User: The target is a recombinase family protein from Enterococcus faecalis: MSLYGYSRVNNKKYVKKLKNIGVKKIFIETSIDSENELKKLLSLVQPKDEILVPKINLFTKNIVDLSSIVSTLNVSGISVTFIDDNLTFKCTPNNK
The starting nanobody is: EVKLVESGGGLVQPGGSLRLSCAASGFTVSDYENGWYRQTPGKQRDLVADIDTDGNTNYGDSVKGRFTISRDNTKNTVYLQMNSLKPEDTAVYYCAREDDEEHGITFYWGQGTQVTVSS

The predicted pose of the binder on its target:
């Protein structure tokens, strides 16, 4: 089980919030339209891993994409937390 | 290759002091941001103190004025001086190297040292 941080923007306030939690790695996009770091993170995570994001809009621009990505992660055993929004999408328990 | 080894933990009475050491190998401590974190069972690790490459320090609110982070570049070691210890400071303390990169931050962790503050 590993804990990762992600932010779509390199903002000192949000990056510090992730650093204060002591994650294994923080992934930060280098341009406003890039999803390169998100793709790397999604390909790396394994069952029981957790992703921390400072706010919902720092994960993806599109709410429809958000729902789809989070659902796929949860089915795969990965939990996602949006810190400032106080929302956690816990992974789905393994099928019996 | 990169290795961090914490030492100096133990059992101490409330109001006492401890100094934690983090011996680094495979890198030079002054080239990176370094930090101390602590963890209690069932919780995430929390930042205690960090020190950047310029020597600027930052502390968690609950330890300000009681703890001091420093480093000795000749010994390649990072320290945490812990004074006025409280039972709430009981935790496993971890040393970290923080690699600030264009695409994010990678953390390298030591194995931790237990600090127990109890009568």
């Amino acid at each position: 089980m590993s804990l990762y941080g992600y932010s779509r923007v390199n903002n000192k306030k949000y990056v510090k919030k992730l650093k204060n939690i002591g994650v294994k790695k923080i992934f930060i996009e280098t341009s406003i339209d890039s999803e390169n770091e998100l793709k790397k993170l999604l390909s790396l995570v394994q069952p029981k891993d957790e992703i921390l994001v400072p706010k919902i809009n720092l994960f993806t621009k599109n709410i429809v994409d958000l729902s789809s990505i989070v659902s796929t992660l949860n089915v795969s055993g990965i939990s996602v937390t949006f810190i400032d929004d106080n929302l956690t999408f816990k992974c789905t328990p393994n099928n019996k | 290759e990169v290795k961090l080894v914490e030492s100096g933990g133990g059992l101490v009475q409330p109001g006492g002091s401890l100094r934690l050491s983090c011996a680094a190998s495979g890198f030079t401590v002054s080239d990176y941001e370094n930090g101390w974190y602590r963890q209690t069972p069932g919780k995430q690790r929390d930042l205690v103190a960090d020190i950047d490459t310029d020597g600027n320090t930052n502390y968690g609110d609950s330890v300000k004025g009681r703890f001091t982070i420093s480093r000795d570049n000749t010994k390649n070691t990072v320290y945490l001086q812990m004074n006025s210890l409280k039972p709430e400071d009981t935790a496993v303390y971890y040393c970290a190297r923080e690699d600030d990169e264009e695409h994010g931050i990678t953390f390298y962790w030591g194995q931790g040292t237990q600090v127990t503050v109890s009568s």
How does it sit?

Reply: Structures and binding effects here are all computed, with nothing measured. Numbering runs sequentially along each chain.

The binder's CDR3 loop lies along a target strand, with His103, Ile105 and Phe107 making backbone hydrogen bonds to target Ile28, Ile26 and Lys24. His103 also hydrogen-bonds to target Glu37. Binder Glu33 and Glu98 form salt bridges with target Lys19, while framework Tyr37, Gln44 and Trp109 meet target Lys19, Ile21 and Gly22.

User: Should I105D+T106D go into affinity maturation?

Reply: No; predicted binding falls sharply. Binder Ile105 rests against target Lys19 and Ile26, and Thr106 grazes target Lys24 and Lys25. The mutant has no reliable pose, plausibly because aspartate brings charge into a nonpolar contact.

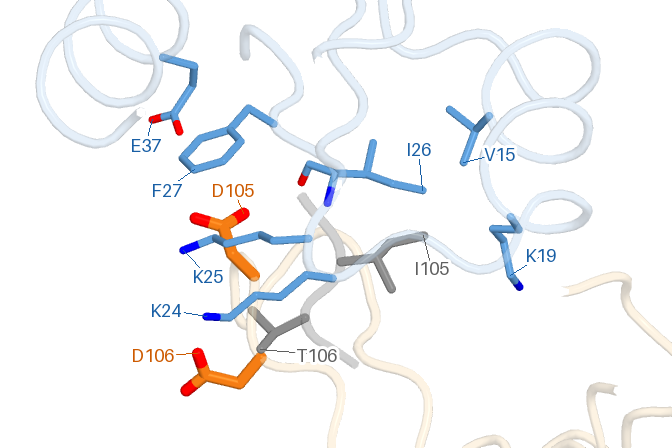
I105D+T106D overlaid on the parent pose, with old side chains gray, new ones orange, and target residues including Lys19, Lys25 and Ile26 blue. Dashes in these pictures mark polar contacts in a single prediction; the text counts only contacts that most of the models share.

User: True or false: G104R+T106H changes binding very little.

Reply: False; modelled binding deteriorates greatly. Binder Gly104 only brushes target Ile26 and Ile28, and the mutant cannot be placed confidently. Arginine near the target's lysines may be unfavorable, but neither edit is isolated.

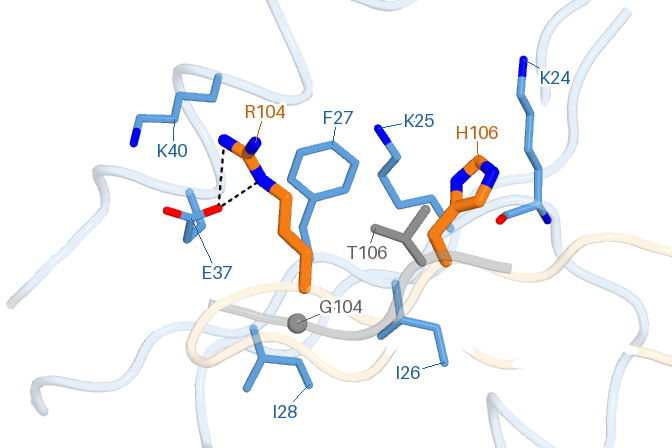
G104R+T106H beside target Lys24 through Ile28.

User: Is it true that E33D+T106D would leave binding unaffected?

Reply: Yes, essentially, in the prediction. The binder's shorter Asp33 loses the salt bridge to target Lys19, while Asp106 gains one with target Lys25. These may cancel, and the parent sequence stays.

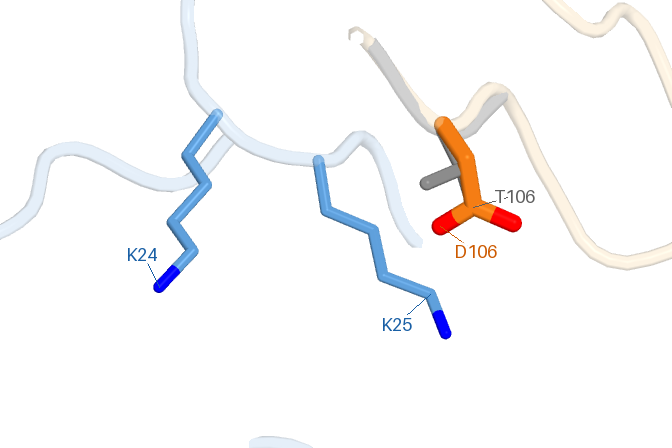
T106D beside target Lys24 and Lys25.

User: Should G104W+I105L be carried forward?

Reply: No; expected binding is far weaker. No dependable pose replaces binder Ile105's fit against target Lys19 and Ile26. Tryptophan's bulk or leucine's different branching could disturb the strand pairing.

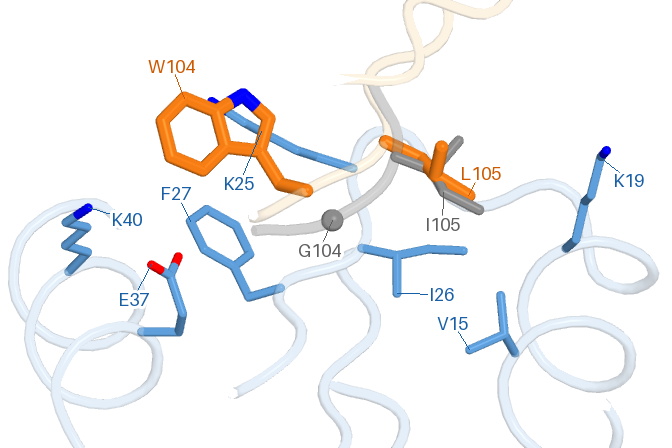
G104W+I105L with target Lys19, Ile26 and Phe27.

User: True or false: G104D+I105Y makes little difference.

Reply: False; computed binding is much worse. Both binder positions border target Ile26 in the parent sequence, but the mutant's placement is uncertain, so contacts cannot explain the loss.

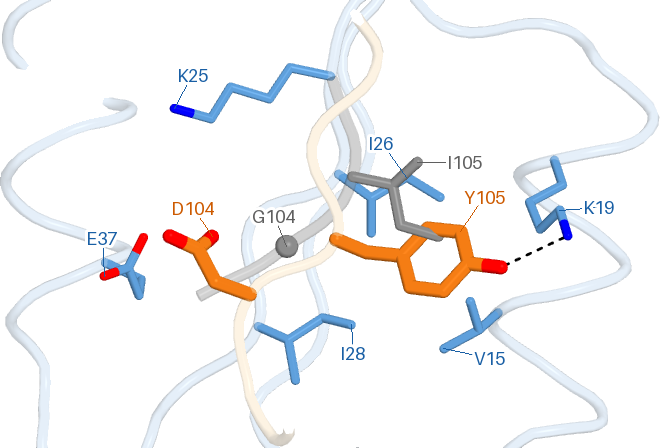
G104D+I105Y with target Val15, Ile26 and Ile28.

User: Would G104L+T106D leave binding unaffected?

Reply: Yes, predicted binding is about the same. Binder Leu104 lies against target Lys25 and Phe27, Asp106 pairs with target Lys25, and Ile105 reaches target Ile28. The added contacts bring no clear benefit, and neither edit is kept.

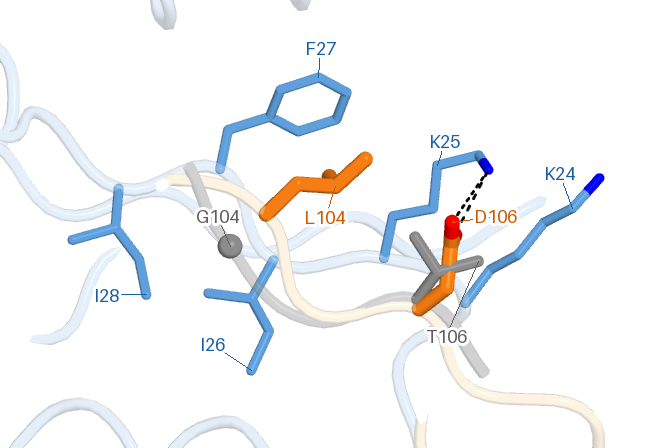
G104L+T106D with target Lys25, Phe27 and Ile28.

User: Does I105D+T106E belong in affinity maturation?

Reply: No; it severely undermines modelled binding, leaving no trustworthy pose. Since other mutants tolerate an acid at binder position 106, the likelier cause is replacing Ile105's hydrophobic contact with target Ile26.

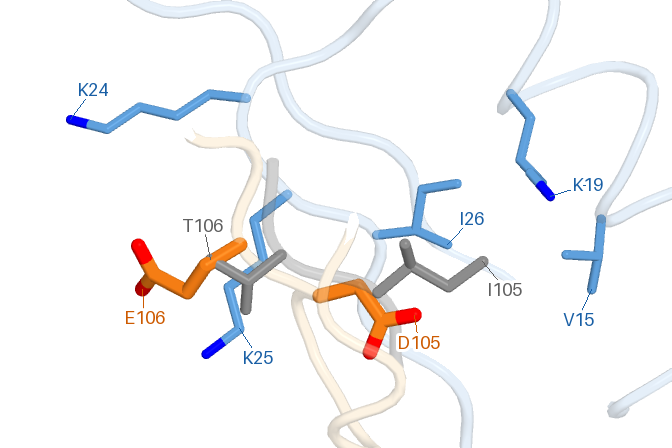
I105D+T106E overlaid on the parent pose near target Lys19, Lys25 and Ile26.

User: True or false: N58T+H103I hardly changes binding.

Reply: False; predicted binding drops steeply, and the pose becomes uncertain. Binder Asn58 has no consistent target contact, whereas His103 touches target Thr30 and hydrogen-bonds to target Glu37. Isoleucine may fit that polar spot poorly.

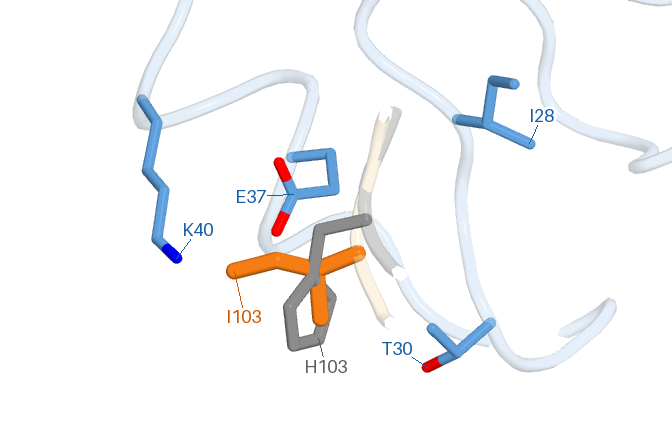
H103I with target Ile28, Thr30 and Glu37.

User: Is it true that E102H+I105F would leave binding unaffected?

Reply: No, predicted binding rises greatly, and this becomes the parent sequence. Binder His102 touches target Thr30 as glutamate does. Phe105 keeps the backbone bond to target Ile26 and trades target Lys19 for Val15 and Ile28, a nonpolar patch that should suit its ring. Binder Tyr37, Arg45 and Glu101 gain contacts with target Lys19, Asn20 and Lys25, respectively. Neither edit can take sole credit.

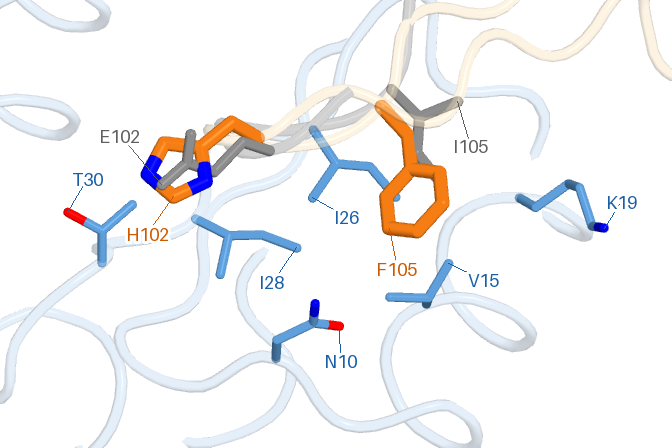
E102H+I105F with target Val15, Ile26, Ile28 and Thr30.

User: Should G104A+F105I go forward?

Reply: No; computed binding weakens. Binder Ala104, like glycine, only skims the target, while Ile105 gives up the ring's packing on target Val15 and Ile26. Binder Glu101 and Thr106 also lose their polar links to target Lys25, which may contribute.

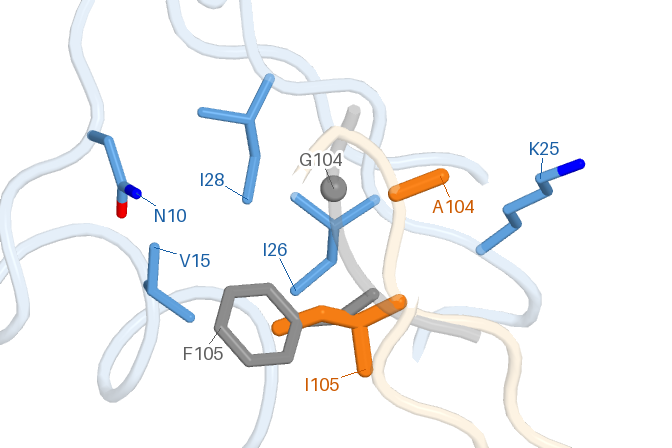
G104A+F105I with target Val15, Lys25 and Ile26.

User: True or false: H103D+F105I changes binding very little.

Reply: False; expected binding deteriorates badly. Binder Asp103 gains a salt bridge with target Lys40, but replaces histidine's hydrogen bond to target Glu37 with a like-charge encounter. Ile105 loses the ring's hydrophobic contacts, and binder Glu101 loses its bridge to target Lys25.

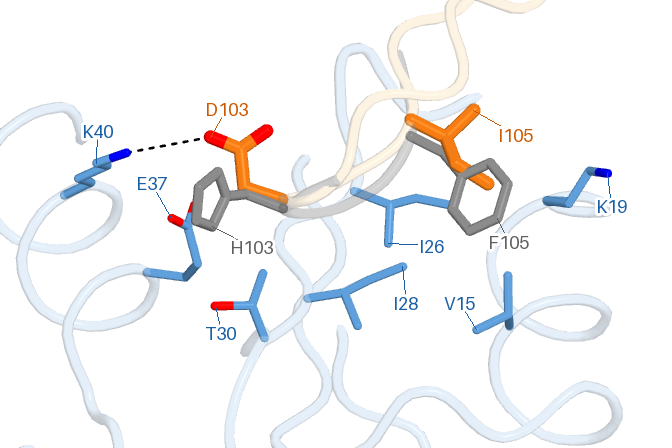
H103D+F105I with target Ile26, Glu37 and Lys40.

User: Would H102E+H103D leave binding unchanged?

Reply: No, modelled binding drops. Binder Glu102 loosens the contact with target Thr30, and Asp103 again sits near target Glu37 while pairing with target Lys40. Extra negative charge here may be costly.

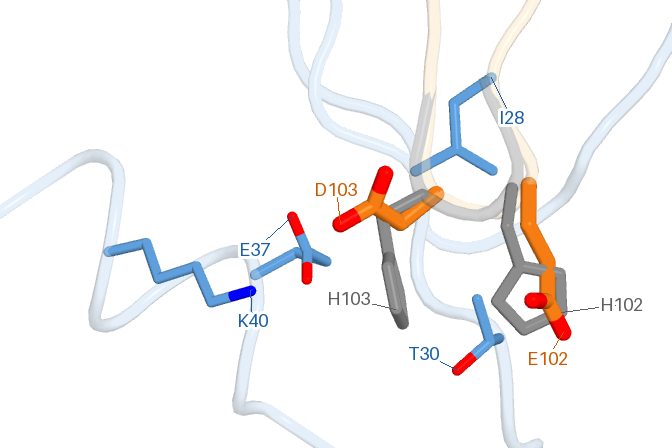
H102E+H103D with target Thr30, Glu37 and Lys40.

User: Should E98L+F105I go into affinity maturation?

Reply: Yes; it boosts predicted binding and becomes the parent sequence. Binder Leu98 gives up a salt bridge to target Lys19, but binder Glu33 regains its own, and Tyr37 again hydrogen-bonds to that lysine's backbone. Ile105 leaves target Val15 and Ile28 for Lys19, keeping Ile26. Because the other F105I mutants fare worse, leucine may be the helpful edit, perhaps by reducing crowding of acids around the lysine.

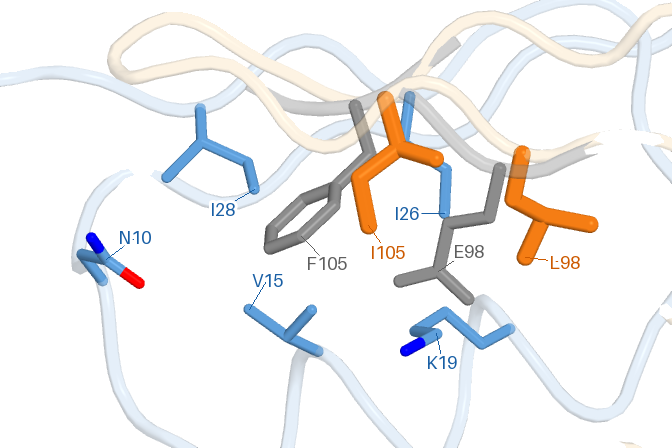
E98L+F105I with target Val15, Lys19 and Ile26.

User: True or false: T106Y+F107W barely alters binding.

Reply: False; computed binding is far poorer. Binder Tyr106 packs more closely on target Lys24 and Lys25, and Trp107 shifts its packing from target Lys24 to Lys19. Binder Trp109 loses its hydrogen bond to the target Val23 backbone, so the larger rings may displace their neighbors.

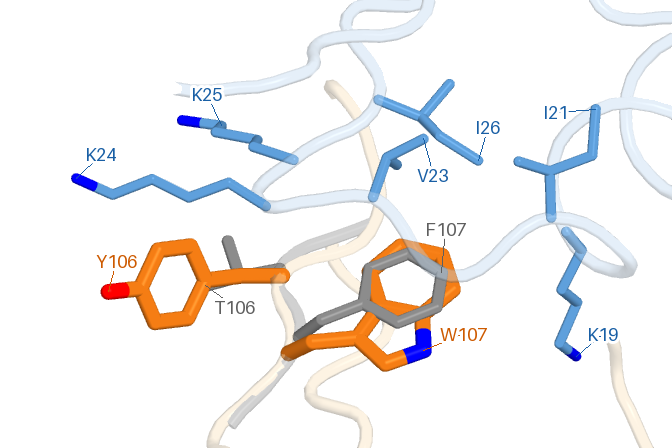
T106Y+F107W with target Lys19, Val23, Lys24 and Lys25.

User: Is it true that I105L+F107P would leave binding unaffected?

Reply: No, predicted binding plunges, with no credible pose. Binder Phe107 covers target Val23, Lys24 and Ile26. Proline lacks both its aromatic ring and a backbone NH, which probably disrupts strand pairing, though Leu105 may contribute.

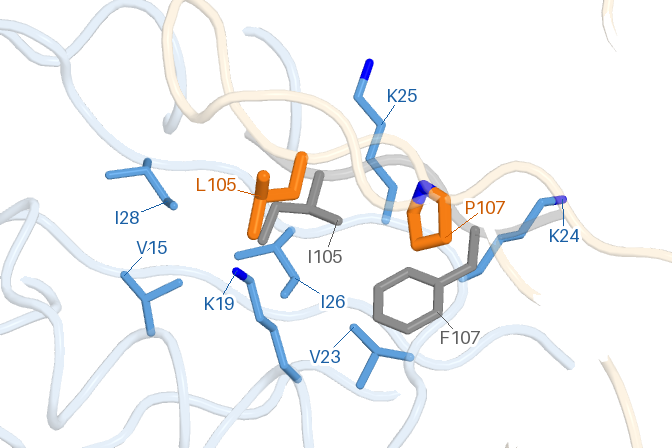
I105L+F107P with target Val23, Lys24 and Ile26.

User: Should E33S+H103D be carried forward?

Reply: It is optional; modelled binding seems unaffected, and the parent sequence stays. Binder Ser33 loses the bridge to target Lys19, but binder Asp100 forms one, possibly compensating. Asp103 keeps the backbone bond to target Ile28, and its closeness to target Glu37 is tolerated here.

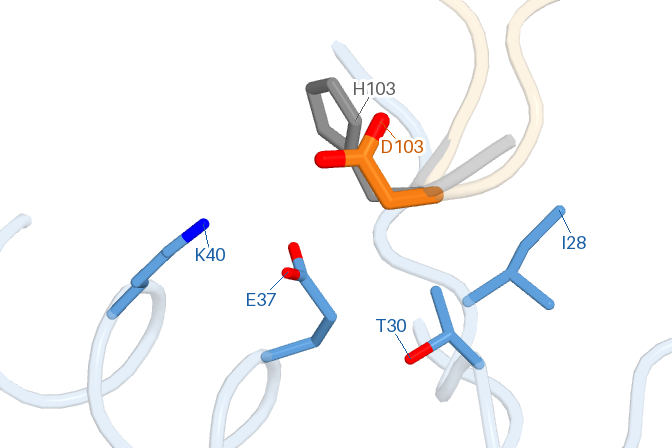
H103D with target Ile28, Glu37 and Lys40.

User: True or false: D100I+G104V changes binding very little.

Reply: True, as predicted, so neither is kept. Binder Ile100 grazes target Lys19, where aspartate makes no steady contact. Val104 reaches beyond glycine to target Lys25 and Phe27, without evident benefit.

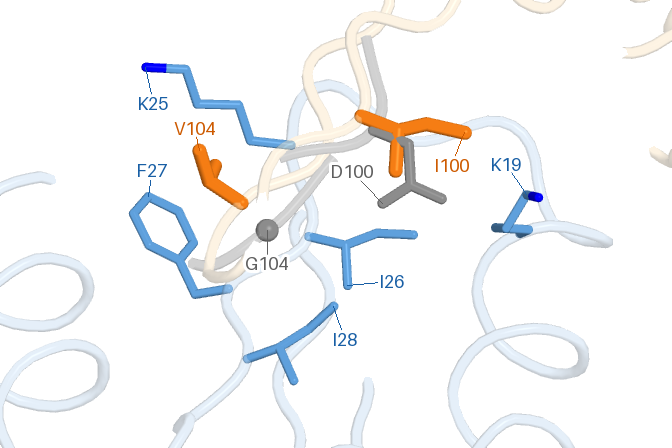
D100I+G104V with target Lys19, Lys25 and Phe27.

User: Would L98D+G104N leave binding unaffected?

Reply: No, expected binding falls heavily. Two light contacts become closer ones: binder Asp98 forms a salt bridge with target Lys19, and Asn104 touches target Lys25 and hydrogen-bonds to target Glu37. Binder Arg45 loses its backbone bond to target Gly22. Burying these polar groups may cost more than their bonds repay.

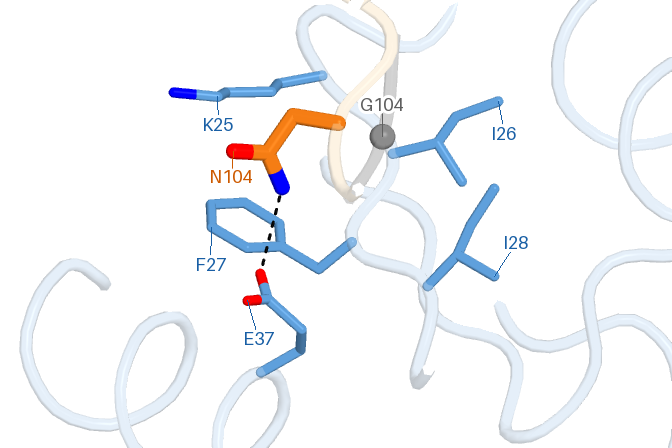
G104N with target Lys25, Phe27 and Glu37.

User: Which design is best overall, and what does this target want?

Reply: The best carries E98L+E102H, with Ile105 restored, and is predicted to bind far better than the start, in a confident pose: EVKLVESGGGLVQPGGSLRLSCAASGFTVSDYENGWYRQTPGKQRDLVADIDTDGNTNYGDSVKGRFTISRDNTKNTVYLQMNSLKPEDTAVYYCARLDDEHHGITFYWGQGTQVTVSS

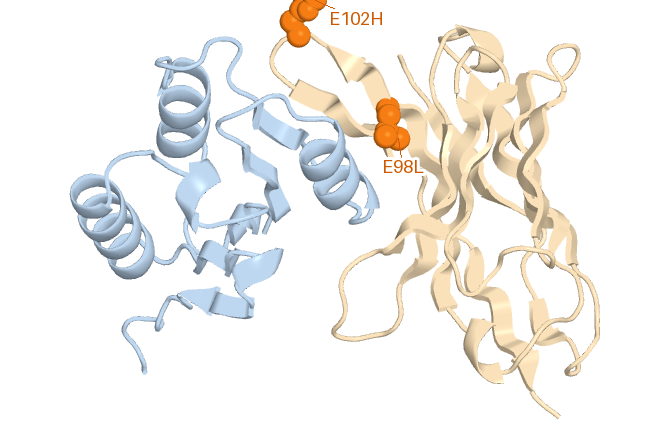
The final complex, target pale blue and binder pale orange, with side chains changed by E98L+E102H as orange spheres.

The predictions favor a CDR3 that pairs its backbone with the target strand through binder positions 103, 105 and 107. They favor histidine at 103, isoleucine or phenylalanine at 105, and phenylalanine at 107, with framework Tyr37, Gln44, Arg45, Leu47 and Trp109 holding the target from Lys19 to Val23. Target Lys19 appears well served by an acidic partner such as binder Glu33, with leucine at binder position 98. Binder His102 rests on target Thr30, though neither it nor Leu98 is tested alone.

Aspartate at binder position 106 and valine or leucine at 104 look tolerated without adding much. Judging from paired edits, the predictions disfavor aspartate at 105, proline at 107, larger rings at 106 and 107 together, and isoleucine at 103. Aspartate at 103 depends on context, and polar or very bulky residues at 104 appear only in much poorer mutants. Extra contacts alone do not ensure better predicted binding.